Side-chain swaps in a minibinder against a Synergistota phosphatase-domain protein

Target, a phosphotyrosine protein phosphatase I domain-containing protein (possibly one domain of it): MVNKDRLKAMMFVCSGNTCRSPMAEGFMNHFLQIHGLDGMWITSSSGTMATDGLPANELAIRVMSEHGIDISRHRSKPAGSWEPPEGSLFLGMTREHVNCLKNLFPRRRGAVRLLGEASRPFYEGDILEVPDPFGCSLASYREVAGVIREMTMGLLDSLKNH

Starting minibinder, 64 residues: MPLFFKTNMTKKQVKLFVKTYKKRLKKVLKSGSKKDLETLMIEKKSFEKSLKANGKSKYLKFFQ

Folding the sequences together gives this model.
């Protein structure tokens, strides 16, 4: 196993780090593993409004389990509580997350991307900002997870072609 | 104090937190999810505690 503390990270960022960004982290970690790229990248997630140490939302855990991905060990952390290595990417779910990240990491602004934009051209969906499923139905979580899955696949494809 | 807390406690960022909190509260009250309400309350109390600890108690009024 490569020493993962030295790897570049993809850090997915939403507000609470209990819904969208844990799902994105889970999908990307899964895709990195099945494509043999977990020796080049690691995944992480955090929240611009996050409390430290909360579990992922139960509906997020359930939806990810439907995809064969276990995020039950996830614990939330505030954005800025950890600064990933140089060469890492910061991936906001919305433009508000992107703006917050640029303020938190002013020397890393060029590494801060909107996930939906960074996943182009391989992600072809119309949605560029991931909707907030918090307080919504399981059906809403499934829809949001589907969008995130397509975006993370598209992002990985973009990284493989560069 | 960690750099994250200082940079996340500008007036603009606190107002954004409050706006997001209020939108989420409305959804949770409509859905009736006790677990989501508990999570939201933990997040709110933690943020309020951080505001007080960083000398930013003046922004607590935005939750009203």
């Amino acid at each position: 196993m490569v020493n993962k503390d030295r790897l570049k990270a993809m850090m997915f960022v939403c507000s609470g780090n209990t819904c969208r960004s844990p799902m994105a982290e889970g999908f990307m970690n899964h895709f990195l593993q099945i494509h043999g790229l977990d020796g080049m990248w690691i995944t992480s997630s955090s929240g611009t409004m996050a409390t430290d140490g909360l579990p992922a939302n139960e509906l997020a855990i359930r939806v990810m389990s439907e995809h064969g991905i276990d995020i039950s060990r996830h614990r939330s952390k505030p954005a800025g509580s950890w600064e990933p290595p140089e060469g890492s990417l910061f991936l906001g779910m919305t433009r508000e997350h992107v703006n917050c990240l640029k303020n938190l990491f002013p020397r890393r602004r060029g590494a801060v991307r909107l996930l939906g934009e960074a996943s182009r051209p391989f992600y072809e969906g119309d949605i560029l900002e991931v909707p907030d499923p918090f307080g919504c139905s399981l059906a809403s979580y499934r829809e949001v997870a589907g969008v995130i899955r397509e975006m993370t696949m598209g992002l990985l494809d973009s990284l493989k072609n560069h | 104090m960690p750099l994250f807390f200082k940079t996340n406690m500008t007036k603009k960022q606190v107002k954004l937190f409050v706006k997001t909190y209020k939108k989420r509260l409305k959804k949770v009250l409509k859905s009736g999810s006790k677990k989501d309400l508990e999570t939201l309350m933990i997040e709110k109390k933690s943020f309020e505690k951080s505001l007080k600890a960083n000398g930013k108690s003046k922004y607590l009024k935005f939750f009203q």

The site comprised target loop residues, including M49, T51, L54, N57, P78 and the stretch D132 to C136, together with helical residues such as R20, E58 and L104. The binder met it mainly through its second and third helices. All structures and binding outcomes here were computed rather than measured. Each step was built on, and compared with, the best design so far, called the incumbent. Swaps always refer to binder residues.

The first step was N8Y+L16Y, and predicted binding was far worse than that of the starting design. Loop residue N8 had rested on target L104, while L16 in helix 2 had only grazed target E96. The variant could not be placed reliably, and neither tyrosine could be blamed individually.

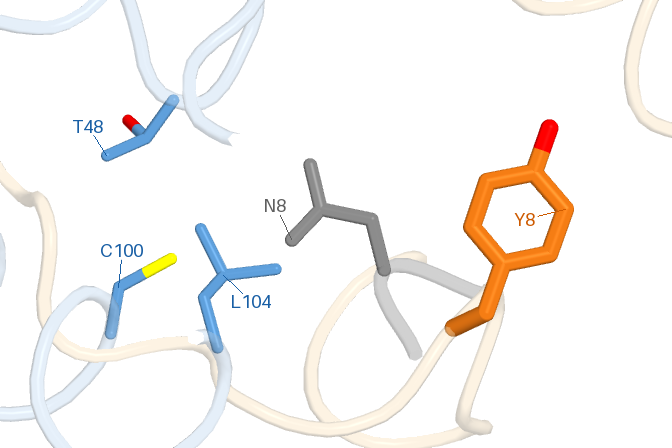
N8Y overlaid on the earlier pose near target T48, C100 and L104, with the old side chain gray, the new one orange and target residues blue. Here and below, any dashes link polar atoms that lie close in one sampled model; the text counts only contacts that most of the models share.

For S31L, in helix 2, predicted affinity fell. The small polar serine had brushed target G135. Leucine may have been too bulky beside that loop, although the model was too uncertain to show it.

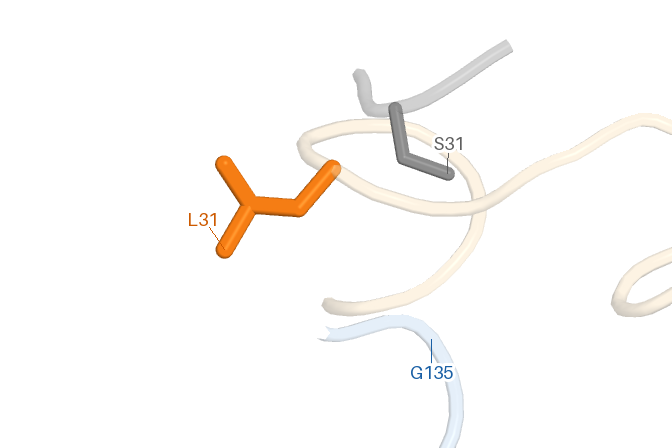
S31L beside target G135.

The R24M variant was modelled as a much weaker binder. In helix 2, R24 had formed a salt bridge with target D132 and lain against F134, despite the like charge of target R20 nearby. Methionine offered a long side chain without the charge, and no dependable pose emerged. The salt bridge probably outweighed the repulsion.

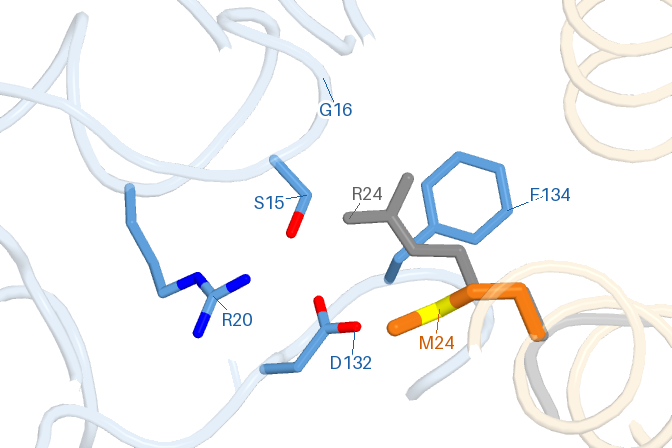
R24M overlaid on the earlier pose near target R20, D132 and F134.

The R24V+K27Y variant was predicted to bind much more weakly. Besides removing the R24 salt bridge, it replaced a helix 2 lysine that had hydrogen-bonded to the backbone of target D132 and lain along G135 and C136. Its placement was uncertain. Since R24M alone had been so costly, the separate effect of K27Y could not be judged.

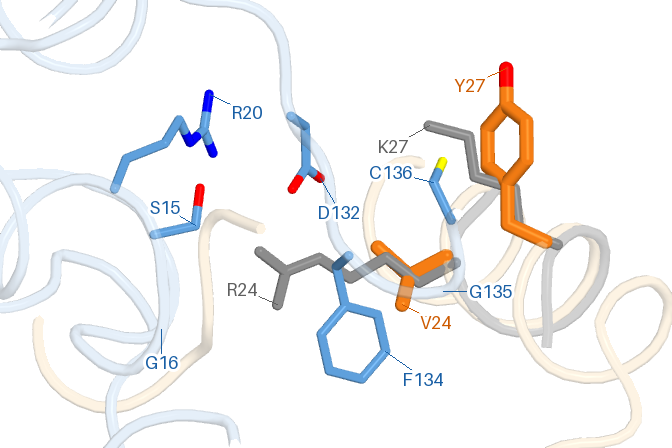
R24V+K27Y overlaid on the earlier pose near target R20, D132, F134 and C136.

E43M, in helix 3, seemed to enhance modelled affinity greatly. Glutamate had lain against target L54, an unfavorable neighbor for a charge. Methionine kept that contact and reached target G16, while binder L16 settled against target E96. A long, uncharged side chain apparently suited this spot better. The variant became the incumbent.

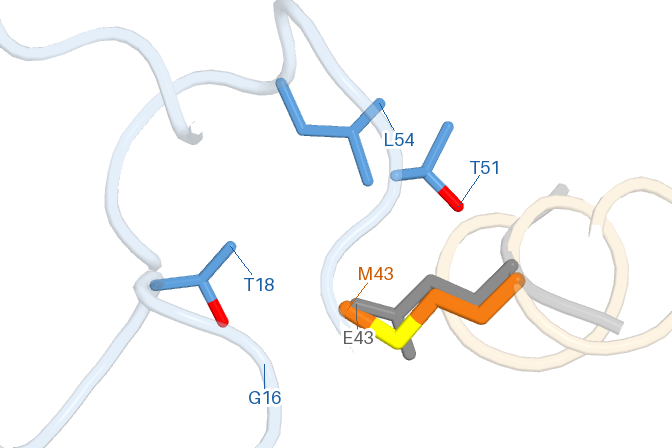
E43M among target G16, T18, T51 and L54.

Modelling suggested that, upon M43Q, the binder retained its affinity. Glutamine touched target L54 but not G16, and binder F5 gained contact with target P78. Because glutamine resembles glutamate without its charge, the earlier gain may have owed more to losing that charge than to adding hydrophobicity. M43 was kept.

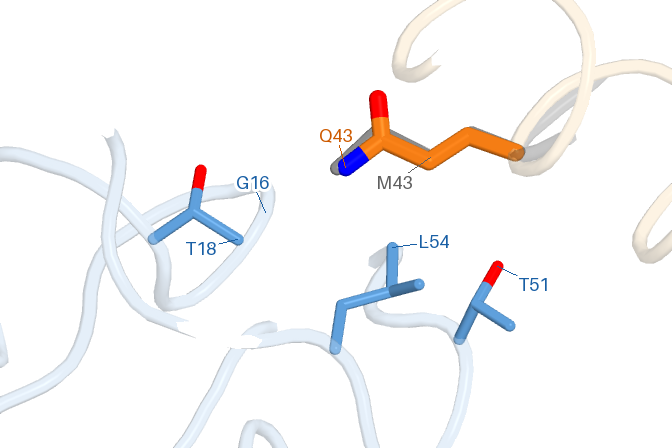
M43Q among target G16, T18, T51 and L54.

After F5Y, in helix 1, predicted binding was on par with that of the incumbent. Phenylalanine had made no consistent contact, whereas tyrosine lay against target P78 and S81. The extra contacts brought no evident benefit, and the swap was not adopted.

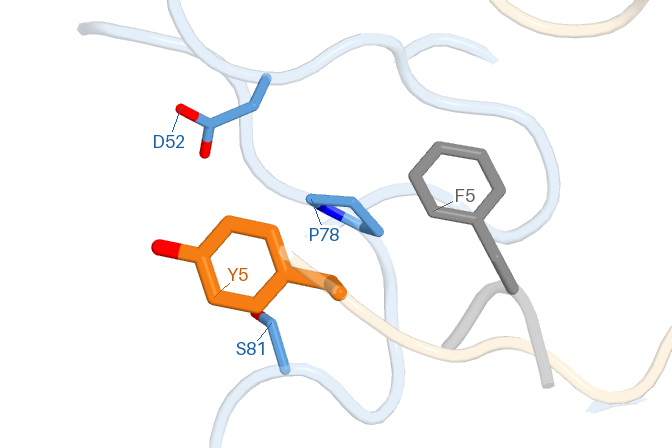
F5Y near target D52, P78 and S81, with the old binder overlaid on the new pose.

For F17L, computed affinity fell sharply. The helix 2 phenylalanine had sat against target M49, and the leucine variant had no trustworthy pose. Aromatic rings pair well with methionine, and a smaller aliphatic group presumably could not supply the same surface.

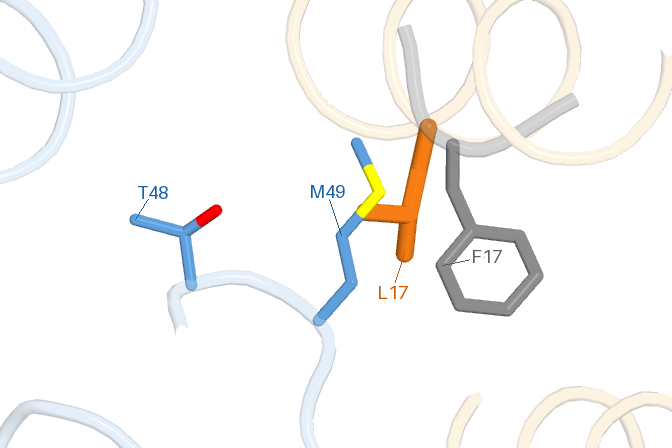
F17L overlaid on the earlier pose near target T48 and M49.

The M43A variant, modelled with the target, was a weaker binder. Alanine lost the contacts with target G16 and L54 and only skimmed T51. Together with the glutamine result, this suggested that position 43 needed reach as well as neutrality.

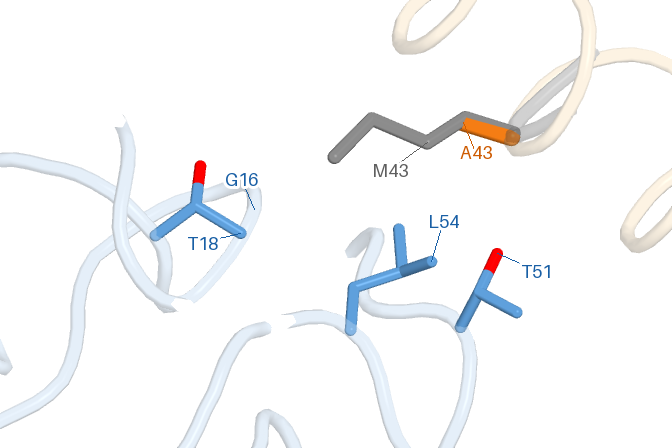
M43A among target G16, T18, T51 and L54.

The T20Q variant bound about as well as the incumbent in the prediction. This helix 2 position traded contact with target M49 for a hydrogen bond to target S15, and binder M43 picked up target T18. The changes may have offset one another, and T20 stayed.

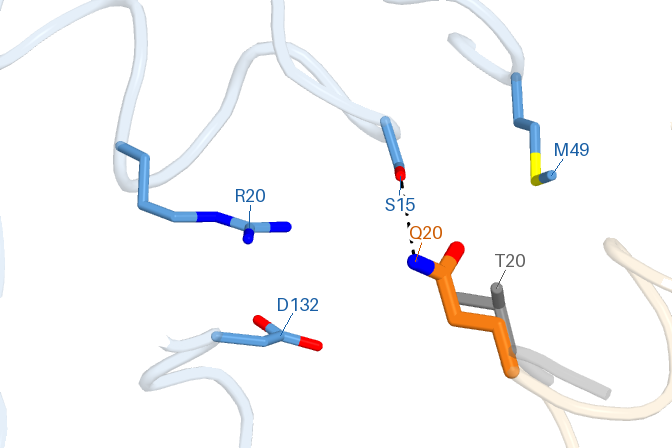
T20Q near target S15, R20, M49 and D132.

F4M+T39V seemed to diminish predicted affinity severely. In the incumbent, F4 of helix 1 had contacted target T48, M49, P78 and A79, and T39 of helix 3 had touched target F134. The variant's position was unresolved. Either the lost ring or the lost hydroxyl, or both, could have been responsible.

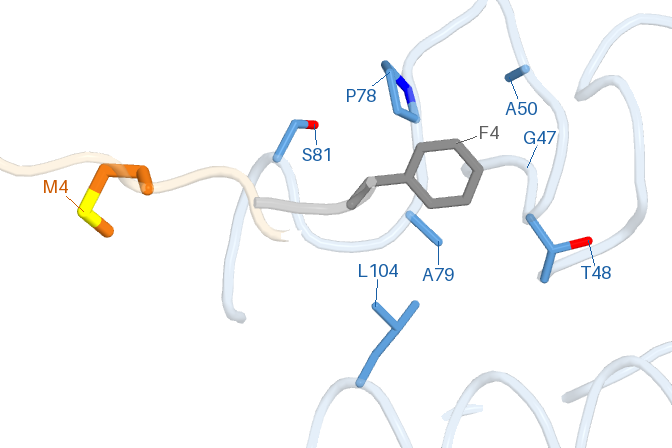
F4M overlaid on the earlier pose near target T48, P78, A79 and L104.

Modelling suggested that, upon F17M+T39N, the binder lost much of its affinity. The swaps altered side chains facing target M49 and F134, respectively, and left no credible pose. Losing the F17 ring could have sufficed, as F17L implied, so the role of T39 remained open.

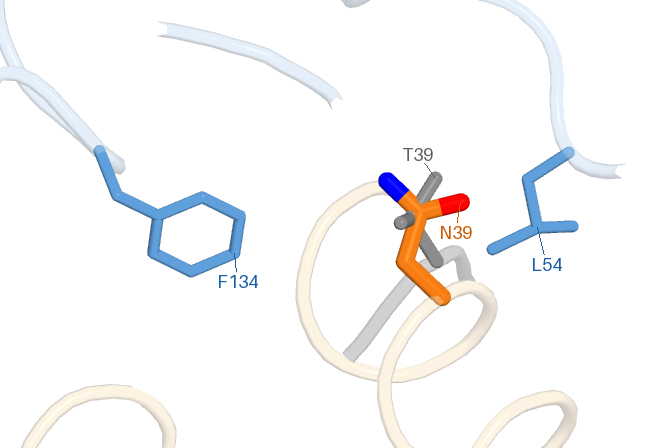
T39N near target L54 and F134.

After L40Y, in helix 3, predicted binding was worse than that of the incumbent. Tyrosine touched target F134 as leucine had. Elsewhere, binder Y21 gained packing and a backbone hydrogen bond with target M49, and binder S46 hydrogen-bonded to target T51. These contacts did not explain the decline.

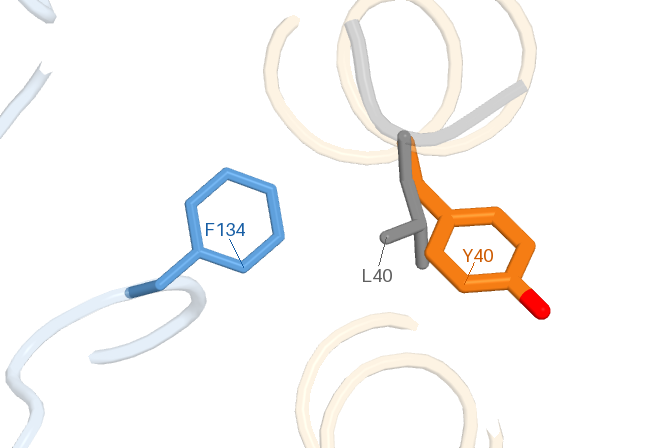
L40Y beside target F134.

For M9P+K27R, predicted affinity rose. Loop position 9 made no lasting target contact with either residue. Arginine preserved the lysine's contacts with target D132, G135 and C136, and added a salt bridge to D132 and a hydrogen bond to the F134 backbone, as its multi-donor guanidinium group allows. The pose shifted: binder M43 reached target T18, binder S46 hydrogen-bonded to target T51, and binder T20 left target M49. Arginine was the likelier contributor, but proline might have stiffened the loop, and neither swap was tested alone. Both were carried forward.

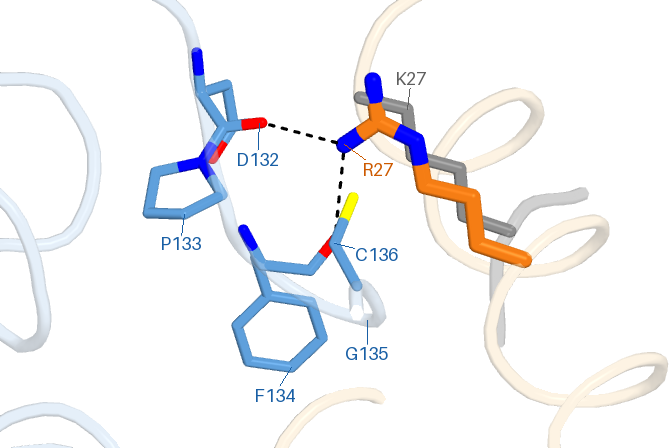
K27R along target residues D132 to C136.

The R27Q variant was modelled as a far weaker binder. Glutamine lost the salt bridge and both backbone hydrogen bonds, making only glancing contact with target F134, G135 and C136. The binder moved, and its M43 and S46 lost their newly gained interactions. A long, positively charged donor thus appeared important at position 27.

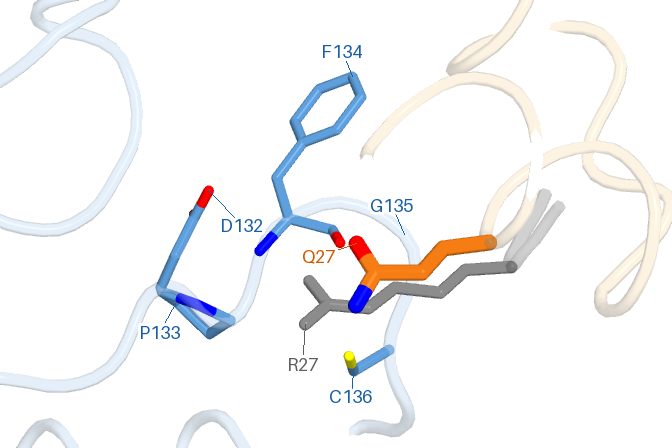
R27Q along target residues D132 to C136.

The R24S variant was predicted to bind more weakly. Serine still touched target F134 and escaped the repulsion from R20, but gave up the D132 salt bridge. In the shifted pose, binder T20 regained target M49, while binder R27 and M43 lost target C136 and T18, respectively. The penalty was milder than for R24M, possibly because R27 now also paired with D132.

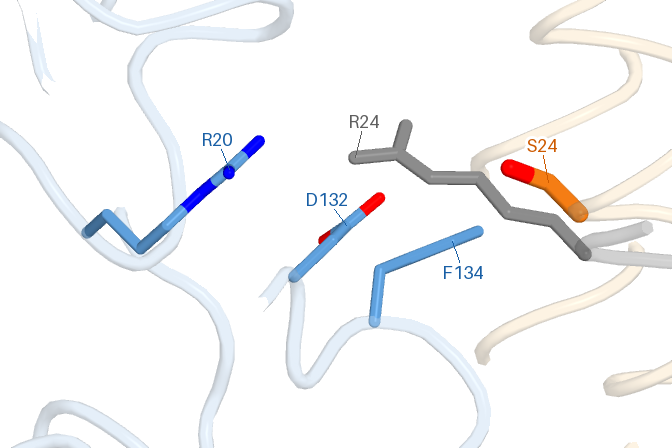
R24S near target R20, D132 and F134.

D36A, in helix 3, seemed to diminish computed affinity greatly. Aspartate had hydrogen-bonded to target N57 and lain against F134. Alanine could not make that bond and scarcely reached the ring, suggesting that this polar contact helped to anchor the helix.

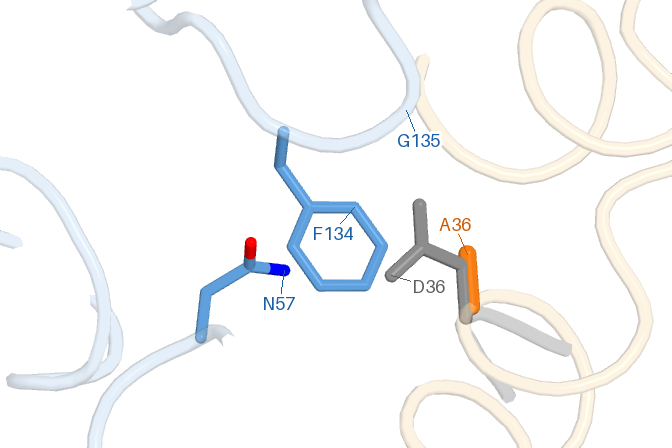
D36A near target N57, F134 and G135.

The best design overall carried M9P+K27R+E43M. It had a confidently modelled interface and was predicted to bind far better than the starting design.

Final sequence: MPLFFKTNPTKKQVKLFVKTYKKRLKRVLKSGSKKDLETLMIMKKSFEKSLKANGKSKYLKFFQ

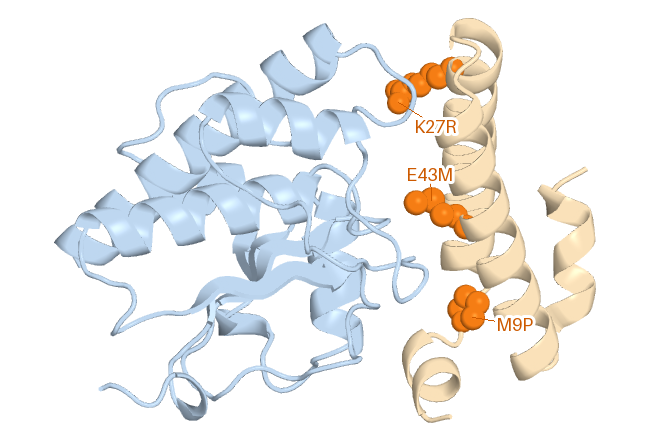
The final complex, with the target pale blue, the binder pale orange and side chains differing from the start as orange spheres.

The predictions favored a binder that gripped the target's D132 to C136 loop, with arginines at binder positions 24 and 27 pairing with D132, and V28, T39 and L40 surrounding F134. They also favored aspartate at 36 for target N57, phenylalanine at 17 for target M49, and a long neutral side chain, methionine or glutamine, at 43 for target L54. Binder K35 paired with target E58 and binder S46 with target T51, although neither was varied. The models disfavored removing either positive charge near D132, shortening positions 36 or 43 to alanine, placing glutamate at 43, replacing the ring at 17 with an aliphatic group, and introducing leucine at 31 or tyrosine at 40. Additional contacts alone did not guarantee better predicted binding.